# Nanobody variants against ribosomal protein uL23

Target, bacterial large ribosomal subunit protein uL23: MGREIYLEDVILRPVLSEKTWRGMEEGKYTFEVAADAGKNEIRTAVEGLFGVKVERVWVMNRSGKPRRTRLDRRHGRTRGERRAIVQLAPGHKIDIVG

Starting nanobody (both chains numbered sequentially): QLQLVESGGGLVQAGGSLRLSCTASGQAYTLGWFRQGPGKEREFVASINTLTGRTYYVDSVKGRFTISRDNAKNTLYLQMNSLKSEDTAVYYCAAGSNMRRSEMDHWGKGTRVTVSS

In silico complex, binder last:
Amino acid sequence: MGREIYLEDVILRPVLSEKTWRGMEEGKYTFEVAADAGKNEIRTAVEGLFGVKVERVWVMNRSGKPRRTRLDRRHGRTRGERRAIVQLAPGHKIDIVG
Amino acid sequence: QLQLVESGGGLVQAGGSLRLSCTASGQAYTLGWFRQGPGKEREFVASINTLTGRTYYVDSVKGRFTISRDNAKNTLYLQMNSLKSEDTAVYYCAAGSNMRRSEMDHWGKGTRVTVSS
Repeated sequence: MGREIYLEDVILRPVLSEKTWRGMEEGKYTFEVAADAGKNEIRTAVEGLFGVKVERVWVMNRSGKPRRTRLDRRHGRTRGERRAIVQLAPGHKIDIVG
Repeated sequence: QLQLVESGGGLVQAGGSLRLSCTASGQAYTLGWFRQGPGKEREFVASINTLTGRTYYVDSVKGRFTISRDNAKNTLYLQMNSLKSEDTAVYYCAAGSNMRRSEMDHWGKGTRVTVSS
């Protein structure tokens, strides 16, 4: 028997930018997700957390950025992140604060 | 800058009640309460997800403590009922930049709660 998994361990936060804001008018929402989250896991978590129906999910990994300044050690990277874009079924919305 | 200011701590007899408040000066996806008793590590008490309203509690306080939030005042509350001596601790308001229930980036200074027999 698997251990209990909180949906908030899969969907970590919304990603808000001018581009993602425009996507929300088309029913697309962007989230930072757990590093090992799969598409089915993400769909289930979004549907459970927000009470919506998800039509499609895209996932992407973003590598960390090199730390490059005159004072930087030249060999570190910031932590990478995994993002997902979810397309909601017609008539469904998520109320993202802001 | 996210700032957290707790209030409401004090001395109370076992079986009594106390309500803690925390005002937040910014946005967070998780707000919660932790506590640290004498000689113990800081432990999770309760949290609330600001997008969904879901709440979580450590087992030892379920049915006795209630976390809530006033969105208009950006104020977090912890109603503590049926207090026991083991609830004696410094209680910290905390906030997280993601929705994980116990991953916190910002902490208040704490408010002391003492439960006497």

All structures and changes in binding described here came from computation, not measurement.

## Tyr29Asp

With Tyr29Asp, in the binder's CDR1 loop, predicted binding was far weaker than for the starting design, the first incumbent. Tyrosine had rested against the target's Arg13 and Pro14, whereas the variant could not be placed reliably. A short, charged side chain probably could not replace the ring's packing, even beside an arginine.

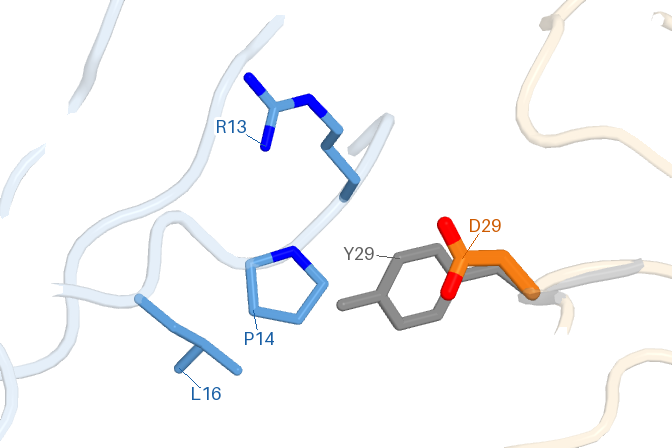
Tyr29Asp overlaid on the earlier pose, with the old side chain gray, the new one orange and target Arg13, Pro14 and Leu16 blue. Only one of the repeated predictions is pictured each time, with dashes for its possible hydrogen bonds; the description keeps to bonds found in a majority of the models.

## Tyr29Phe

The Tyr29Phe design was predicted to bind worse than the incumbent. It kept the ring that had met target Arg13 and Pro14, yet its binding geometry became uncertain. This suggested a role for the hydroxyl, although the contacts showed no hydrogen bond to explain it.

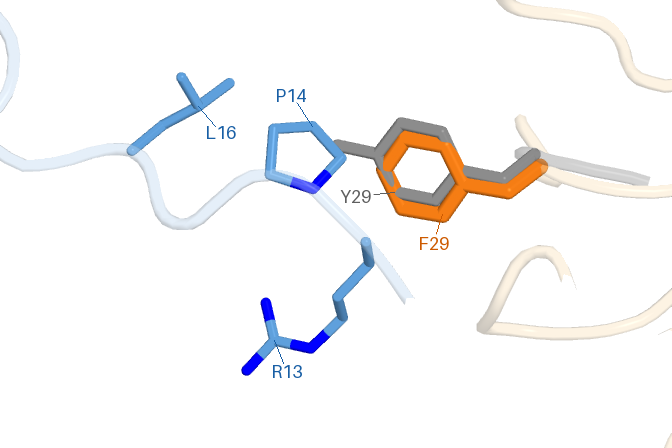
Tyr29Phe beside target Arg13, Pro14 and Leu16.

## Asn98Met

Asn98Met, in CDR3, left predicted binding about the same. Methionine kept asparagine's contact with target Leu12 and also reached Arg13. Elsewhere, binder Leu51 gained target Phe50 and Ile96, and binder Arg101 hydrogen-bonded to target Tyr6, while binder Met99 lost target Ile11. The rearrangement brought no net benefit, and the incumbent stayed.

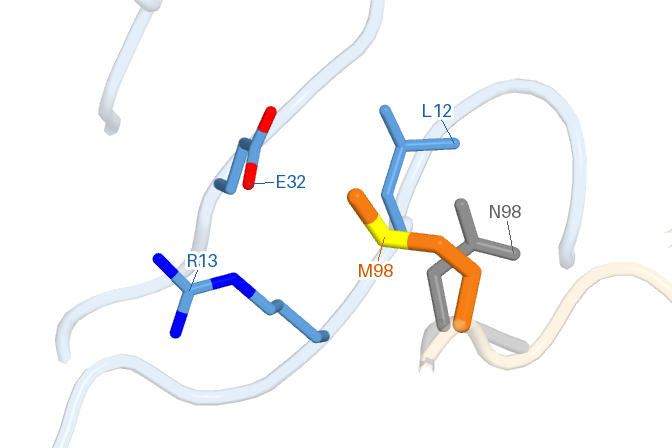
Asn98Met with target Leu12, Arg13 and Glu32.

## Thr52Ala

The CDR2 swap Thr52Ala scored level with the incumbent and was not kept. Alanine lay against target Leu49 and Phe50 as threonine had, so the hydroxyl seemed dispensable. Binder Asn49 gained a hydrogen bond to target Glu8, and binder Leu51 reached target Phe50 and Ile96, without evident advantage.

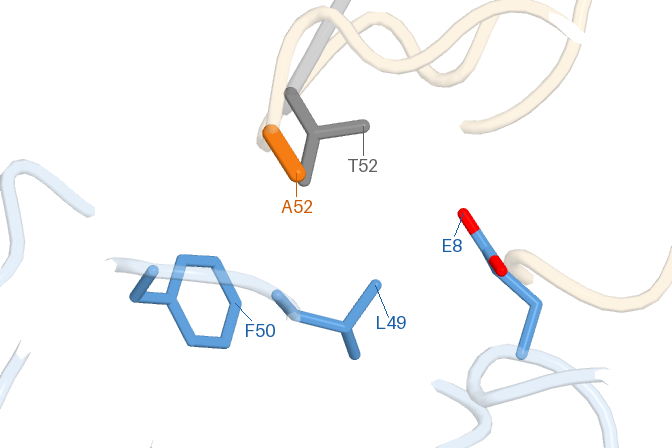
Thr52Ala near target Glu8, Leu49 and Phe50.

## Asn98Thr

The Asn98Thr design was expected to be a stronger binder and became the incumbent. Both side chains touched Leu12 on a target strand, so the contacts alone did not explain the gain. Threonine's methyl group may have suited that leucine better than a polar amide, without needing more room.

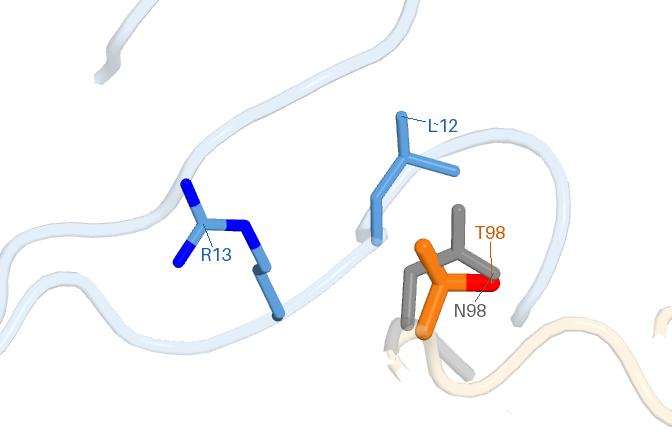
Asn98Thr beside target Leu12 and Arg13.

## Tyr29Glu

The predicted effect of Tyr29Glu was strongly negative. The swap removed the ring lying against target Arg13 and Pro14, and no dependable complex emerged. Glutamate's longer reach did not avoid the loss seen with aspartate, suggesting that this patch needed tyrosine's shape more than an opposite charge.

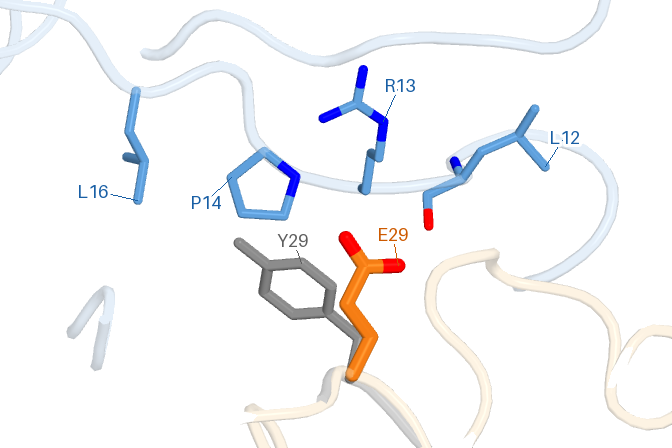
Tyr29Glu overlaid on the earlier pose, with target Leu12, Arg13, Pro14 and Leu16.

## Tyr56Phe

Tyr56Phe, at the edge of CDR2, made no appreciable difference to predicted binding and was set aside. Tyrosine had both touched and hydrogen-bonded to Glu8 on a target helix. Phenylalanine gave up the bond but lay against target Tyr6 and Glu8, which may have compensated.

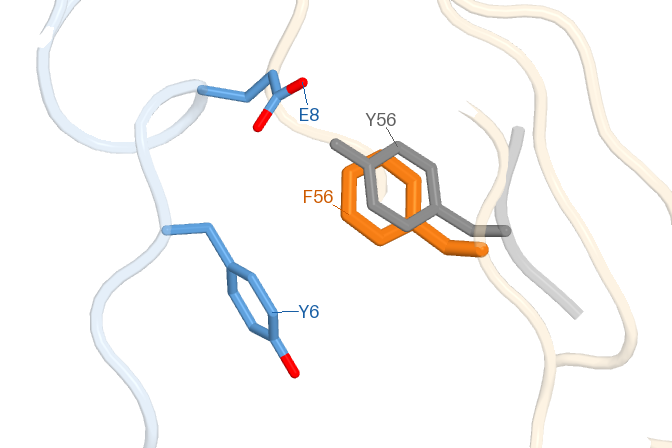
Tyr56Phe with target Tyr6 and Glu8.

## Leu51His

With Leu51His in CDR2, the design scored far below the incumbent. Leucine had nestled against target Pro14 and Phe50, while the histidine variant had no trustworthy placement. A polar, rigid ring was probably a poor match for this nonpolar patch.

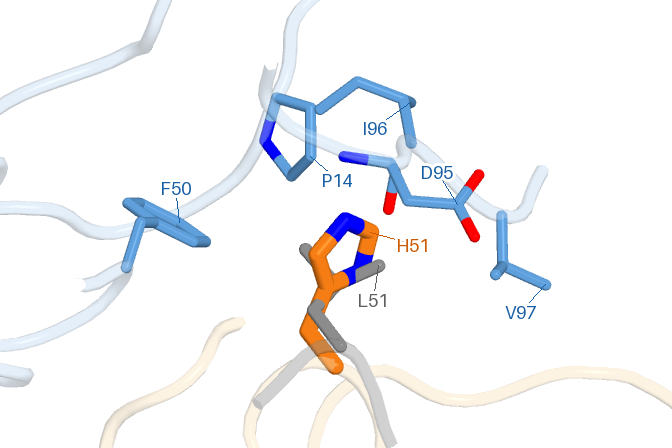
Leu51His among target Pro14, Phe50, Asp95, Ile96 and Val97.

## Arg100His

Predicted binding was weaker after the CDR3 swap Arg100His. Arginine had formed a salt bridge with target Asp9 and leaned on Leu12, but histidine only grazed Glu8 and Asp9. Binder Thr98 also lost target Leu12, and binder Met99 traded target Glu8 for Phe50. Shorter and mostly uncharged, histidine apparently filled neither of arginine's roles.

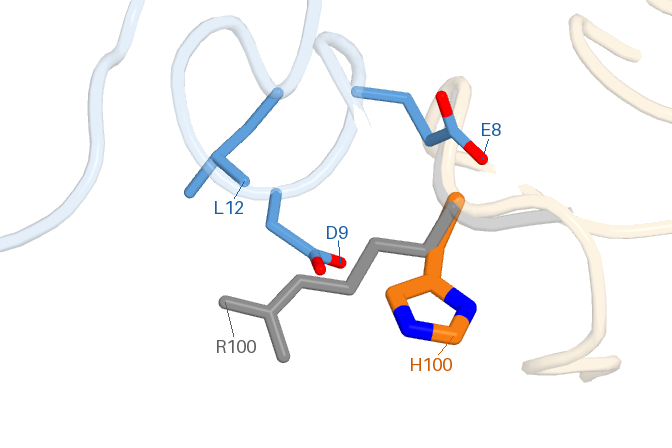
Arg100His near target Glu8, Asp9 and Leu12.

## Arg101Tyr

Arg101Tyr, one position along CDR3, had a negative predicted effect. Arginine had lain against Tyr6 in a target loop and hydrogen-bonded to it, whereas the new ring made only glancing contact. The flexible arginine presumably reached Tyr6 in a way the stiffer side chain could not.

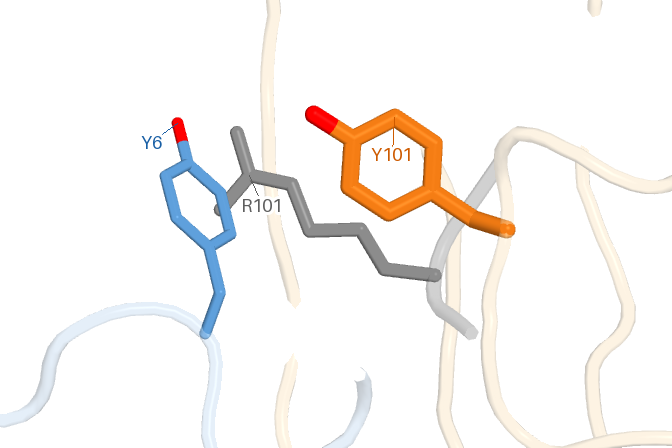
Arg101Tyr beside target Tyr6.

## Leu51Phe

The Leu51Phe design was expected to be a much weaker binder than the incumbent. Leucine's fit against target Pro14 and Phe50 gave way to an uncertain complex. Since phenylalanine is also nonpolar, this result and the histidine one together pointed to shape: the site seemed to have little tolerance for a flat ring.

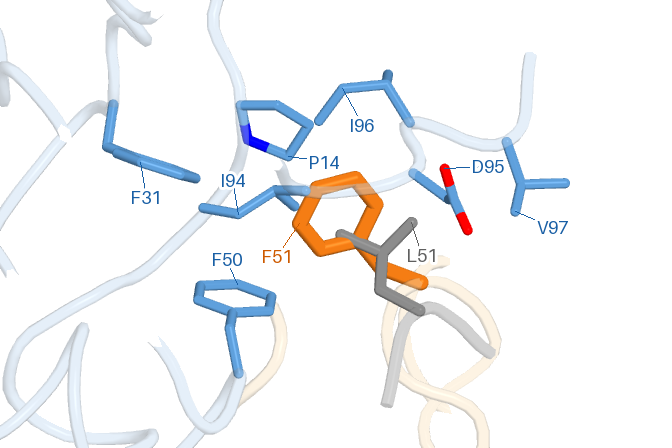
Leu51Phe amid target Pro14, Phe31, Phe50 and Ile94 through Val97.

## Arg54Ser

With Arg54Ser in CDR2, the design was predicted to bind better, and it became the incumbent, carrying Thr98 too. Arg54 had paired with target Glu8 in the starting design, but by this stage it touched target Leu49 and hydrogen-bonded to the Gly48 backbone. Serine made no consistent contact. Instead, binder Arg101 gained packing and a salt bridge with target Glu8, so the benefit may have come from removing a competing positive charge.

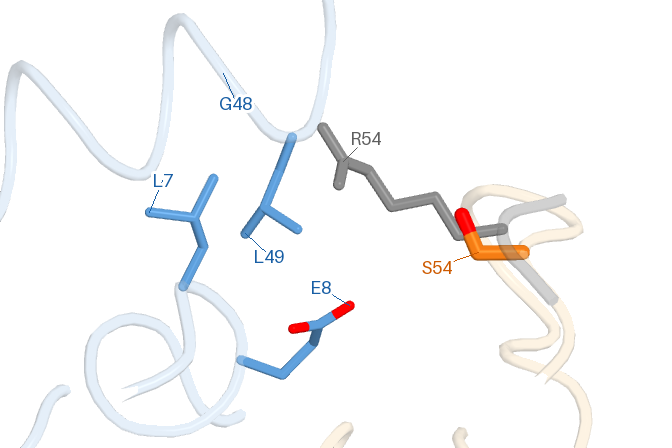
Arg54Ser with target Leu7, Glu8, Gly48 and Leu49.

## Thr98Ile

Thr98Ile made predicted binding far weaker, so threonine stayed. It had sat against target Leu12, while the isoleucine variant could not be positioned with confidence. Size alone was an unlikely cause, since flexible methionine had been tolerated in the starting design. Added bulk on a branched side chain, perhaps with the loss of the hydroxyl, was more plausible.

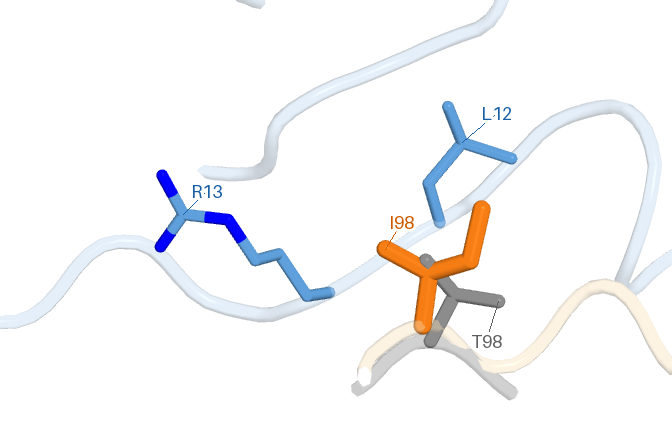
Thr98Ile beside target Leu12 and Arg13.

## Ser102Tyr

The CDR3 swap Ser102Tyr scored above the incumbent and was carried forward with Ser54 and Thr98. Serine had made no lasting contact, whereas tyrosine settled against target Tyr6. The larger side chain probably extended the interface by bringing two aromatic rings together.

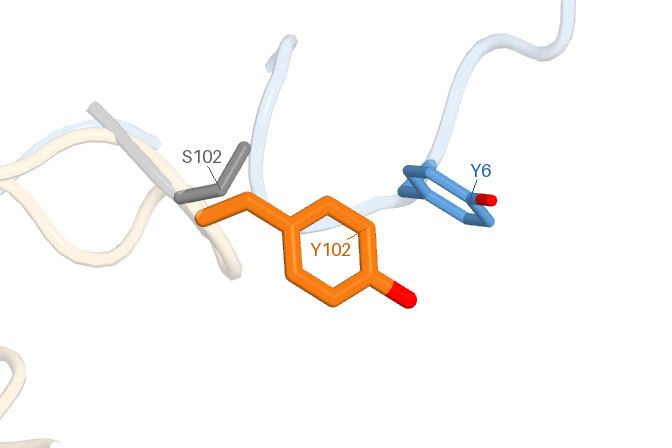
Ser102Tyr with target Tyr6.

## Met99Lys

For Met99Lys, in CDR3, the predicted effect was severely negative. Methionine had touched target Glu8, Ile11, Leu12 and Phe50, and its backbone had hydrogen-bonded to that of Leu12. No reliable arrangement was found with lysine. Although similar in length, it would probably have buried a charge among largely nonpolar residues.

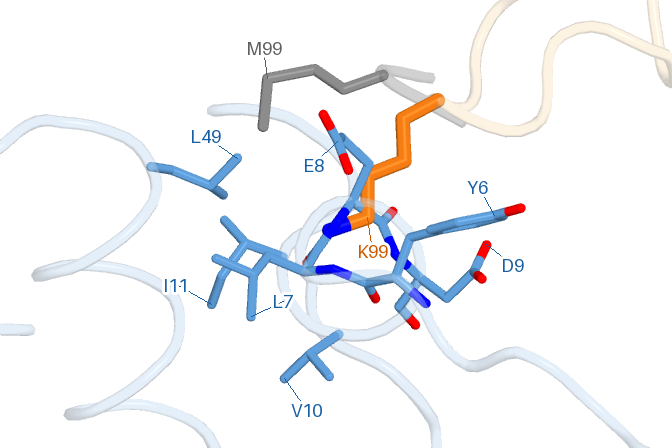
Met99Lys overlaid on the earlier pose, with target Tyr6 through Ile11 and Leu49.

## Arg100Lys

The Arg100Lys design was predicted to bind about as well as the incumbent, which remained in place. Lysine kept the contact with target Leu12 but lost the salt bridge to Asp9. That bridge therefore seemed dispensable when the side chain stayed long, flexible and positive.

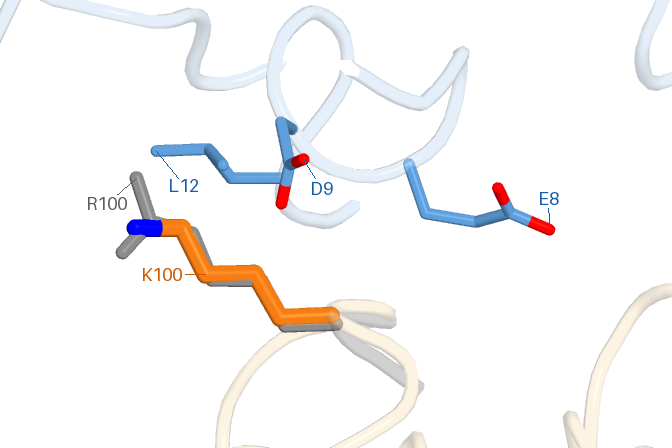
Arg100Lys near target Glu8, Asp9 and Leu12.

## Arg100Phe

Arg100Phe scored far below the incumbent. It removed the side chain that had paired with target Asp9 and rested on Leu12, leaving the binding mode unresolved. Alongside histidine and lysine, it suggested that an uncharged ring could not stand in for a flexible cation beside this acidic helix.

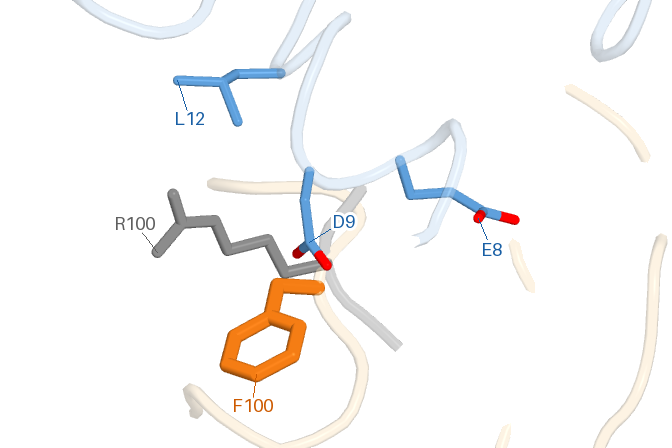
Arg100Phe overlaid on the earlier pose, with target Glu8, Asp9 and Leu12.

## Tyr56Trp

The predicted effect of Tyr56Trp was neutral, and tyrosine was retained. Tryptophan exchanged the hydrogen bond to target Glu8 for packing against the same residue. As with phenylalanine, contact from an aromatic ring appeared to be an adequate substitute.

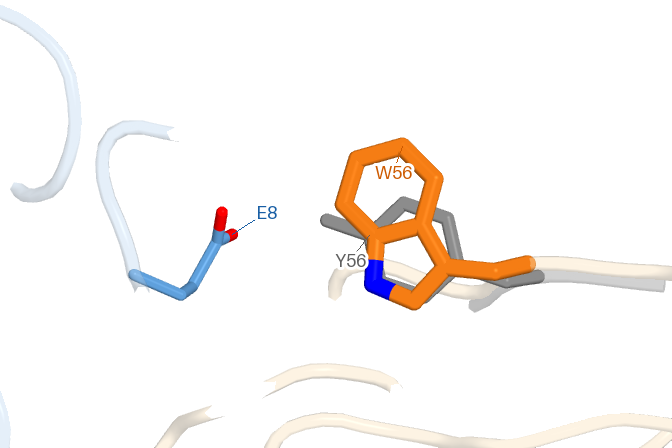
Tyr56Trp beside target Glu8.

## The final design and what the target wanted

The best design combined Arg54Ser, Asn98Thr and Ser102Tyr. It was predicted to bind far better than the starting nanobody, with a confidently modelled interface.

Final sequence: QLQLVESGGGLVQAGGSLRLSCTASGQAYTLGWFRQGPGKEREFVASINTLTGSTYYVDSVKGRFTISRDNAKNTLYLQMNSLKSEDTAVYYCAAGSTMRRYEMDHWGKGTRVTVSS

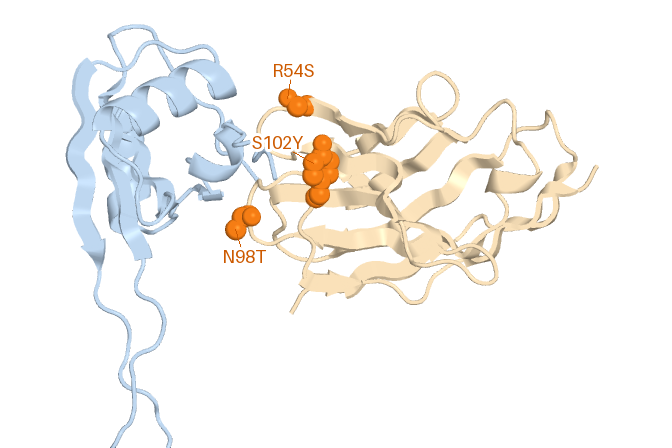
The final complex, with the target pale blue, the binder pale orange and the side chains from Arg54Ser, Asn98Thr and Ser102Tyr as orange spheres.

The predictions favored close packing around the target strand from Leu12 to Pro14 and the neighboring Phe50. The binder supplied it through tyrosine at 29, aliphatic leucine at 51, compact threonine at 98 and nonpolar methionine at 99, whose backbone also bonded to the strand.

Near target Tyr6, Glu8 and Asp9, they favored long positive side chains in CDR3, with arginine or lysine at 100 and arginine at 101, followed by tyrosine at 102 to meet Tyr6. Serine was preferred to arginine at binder position 54. Position 52 accepted threonine or alanine, and 56 accepted tyrosine, phenylalanine or tryptophan.

The swaps to avoid, by these predictions, were acids or even phenylalanine at 29, aromatic rings at 51, 100 and 101, isoleucine at 98 and lysine at 99.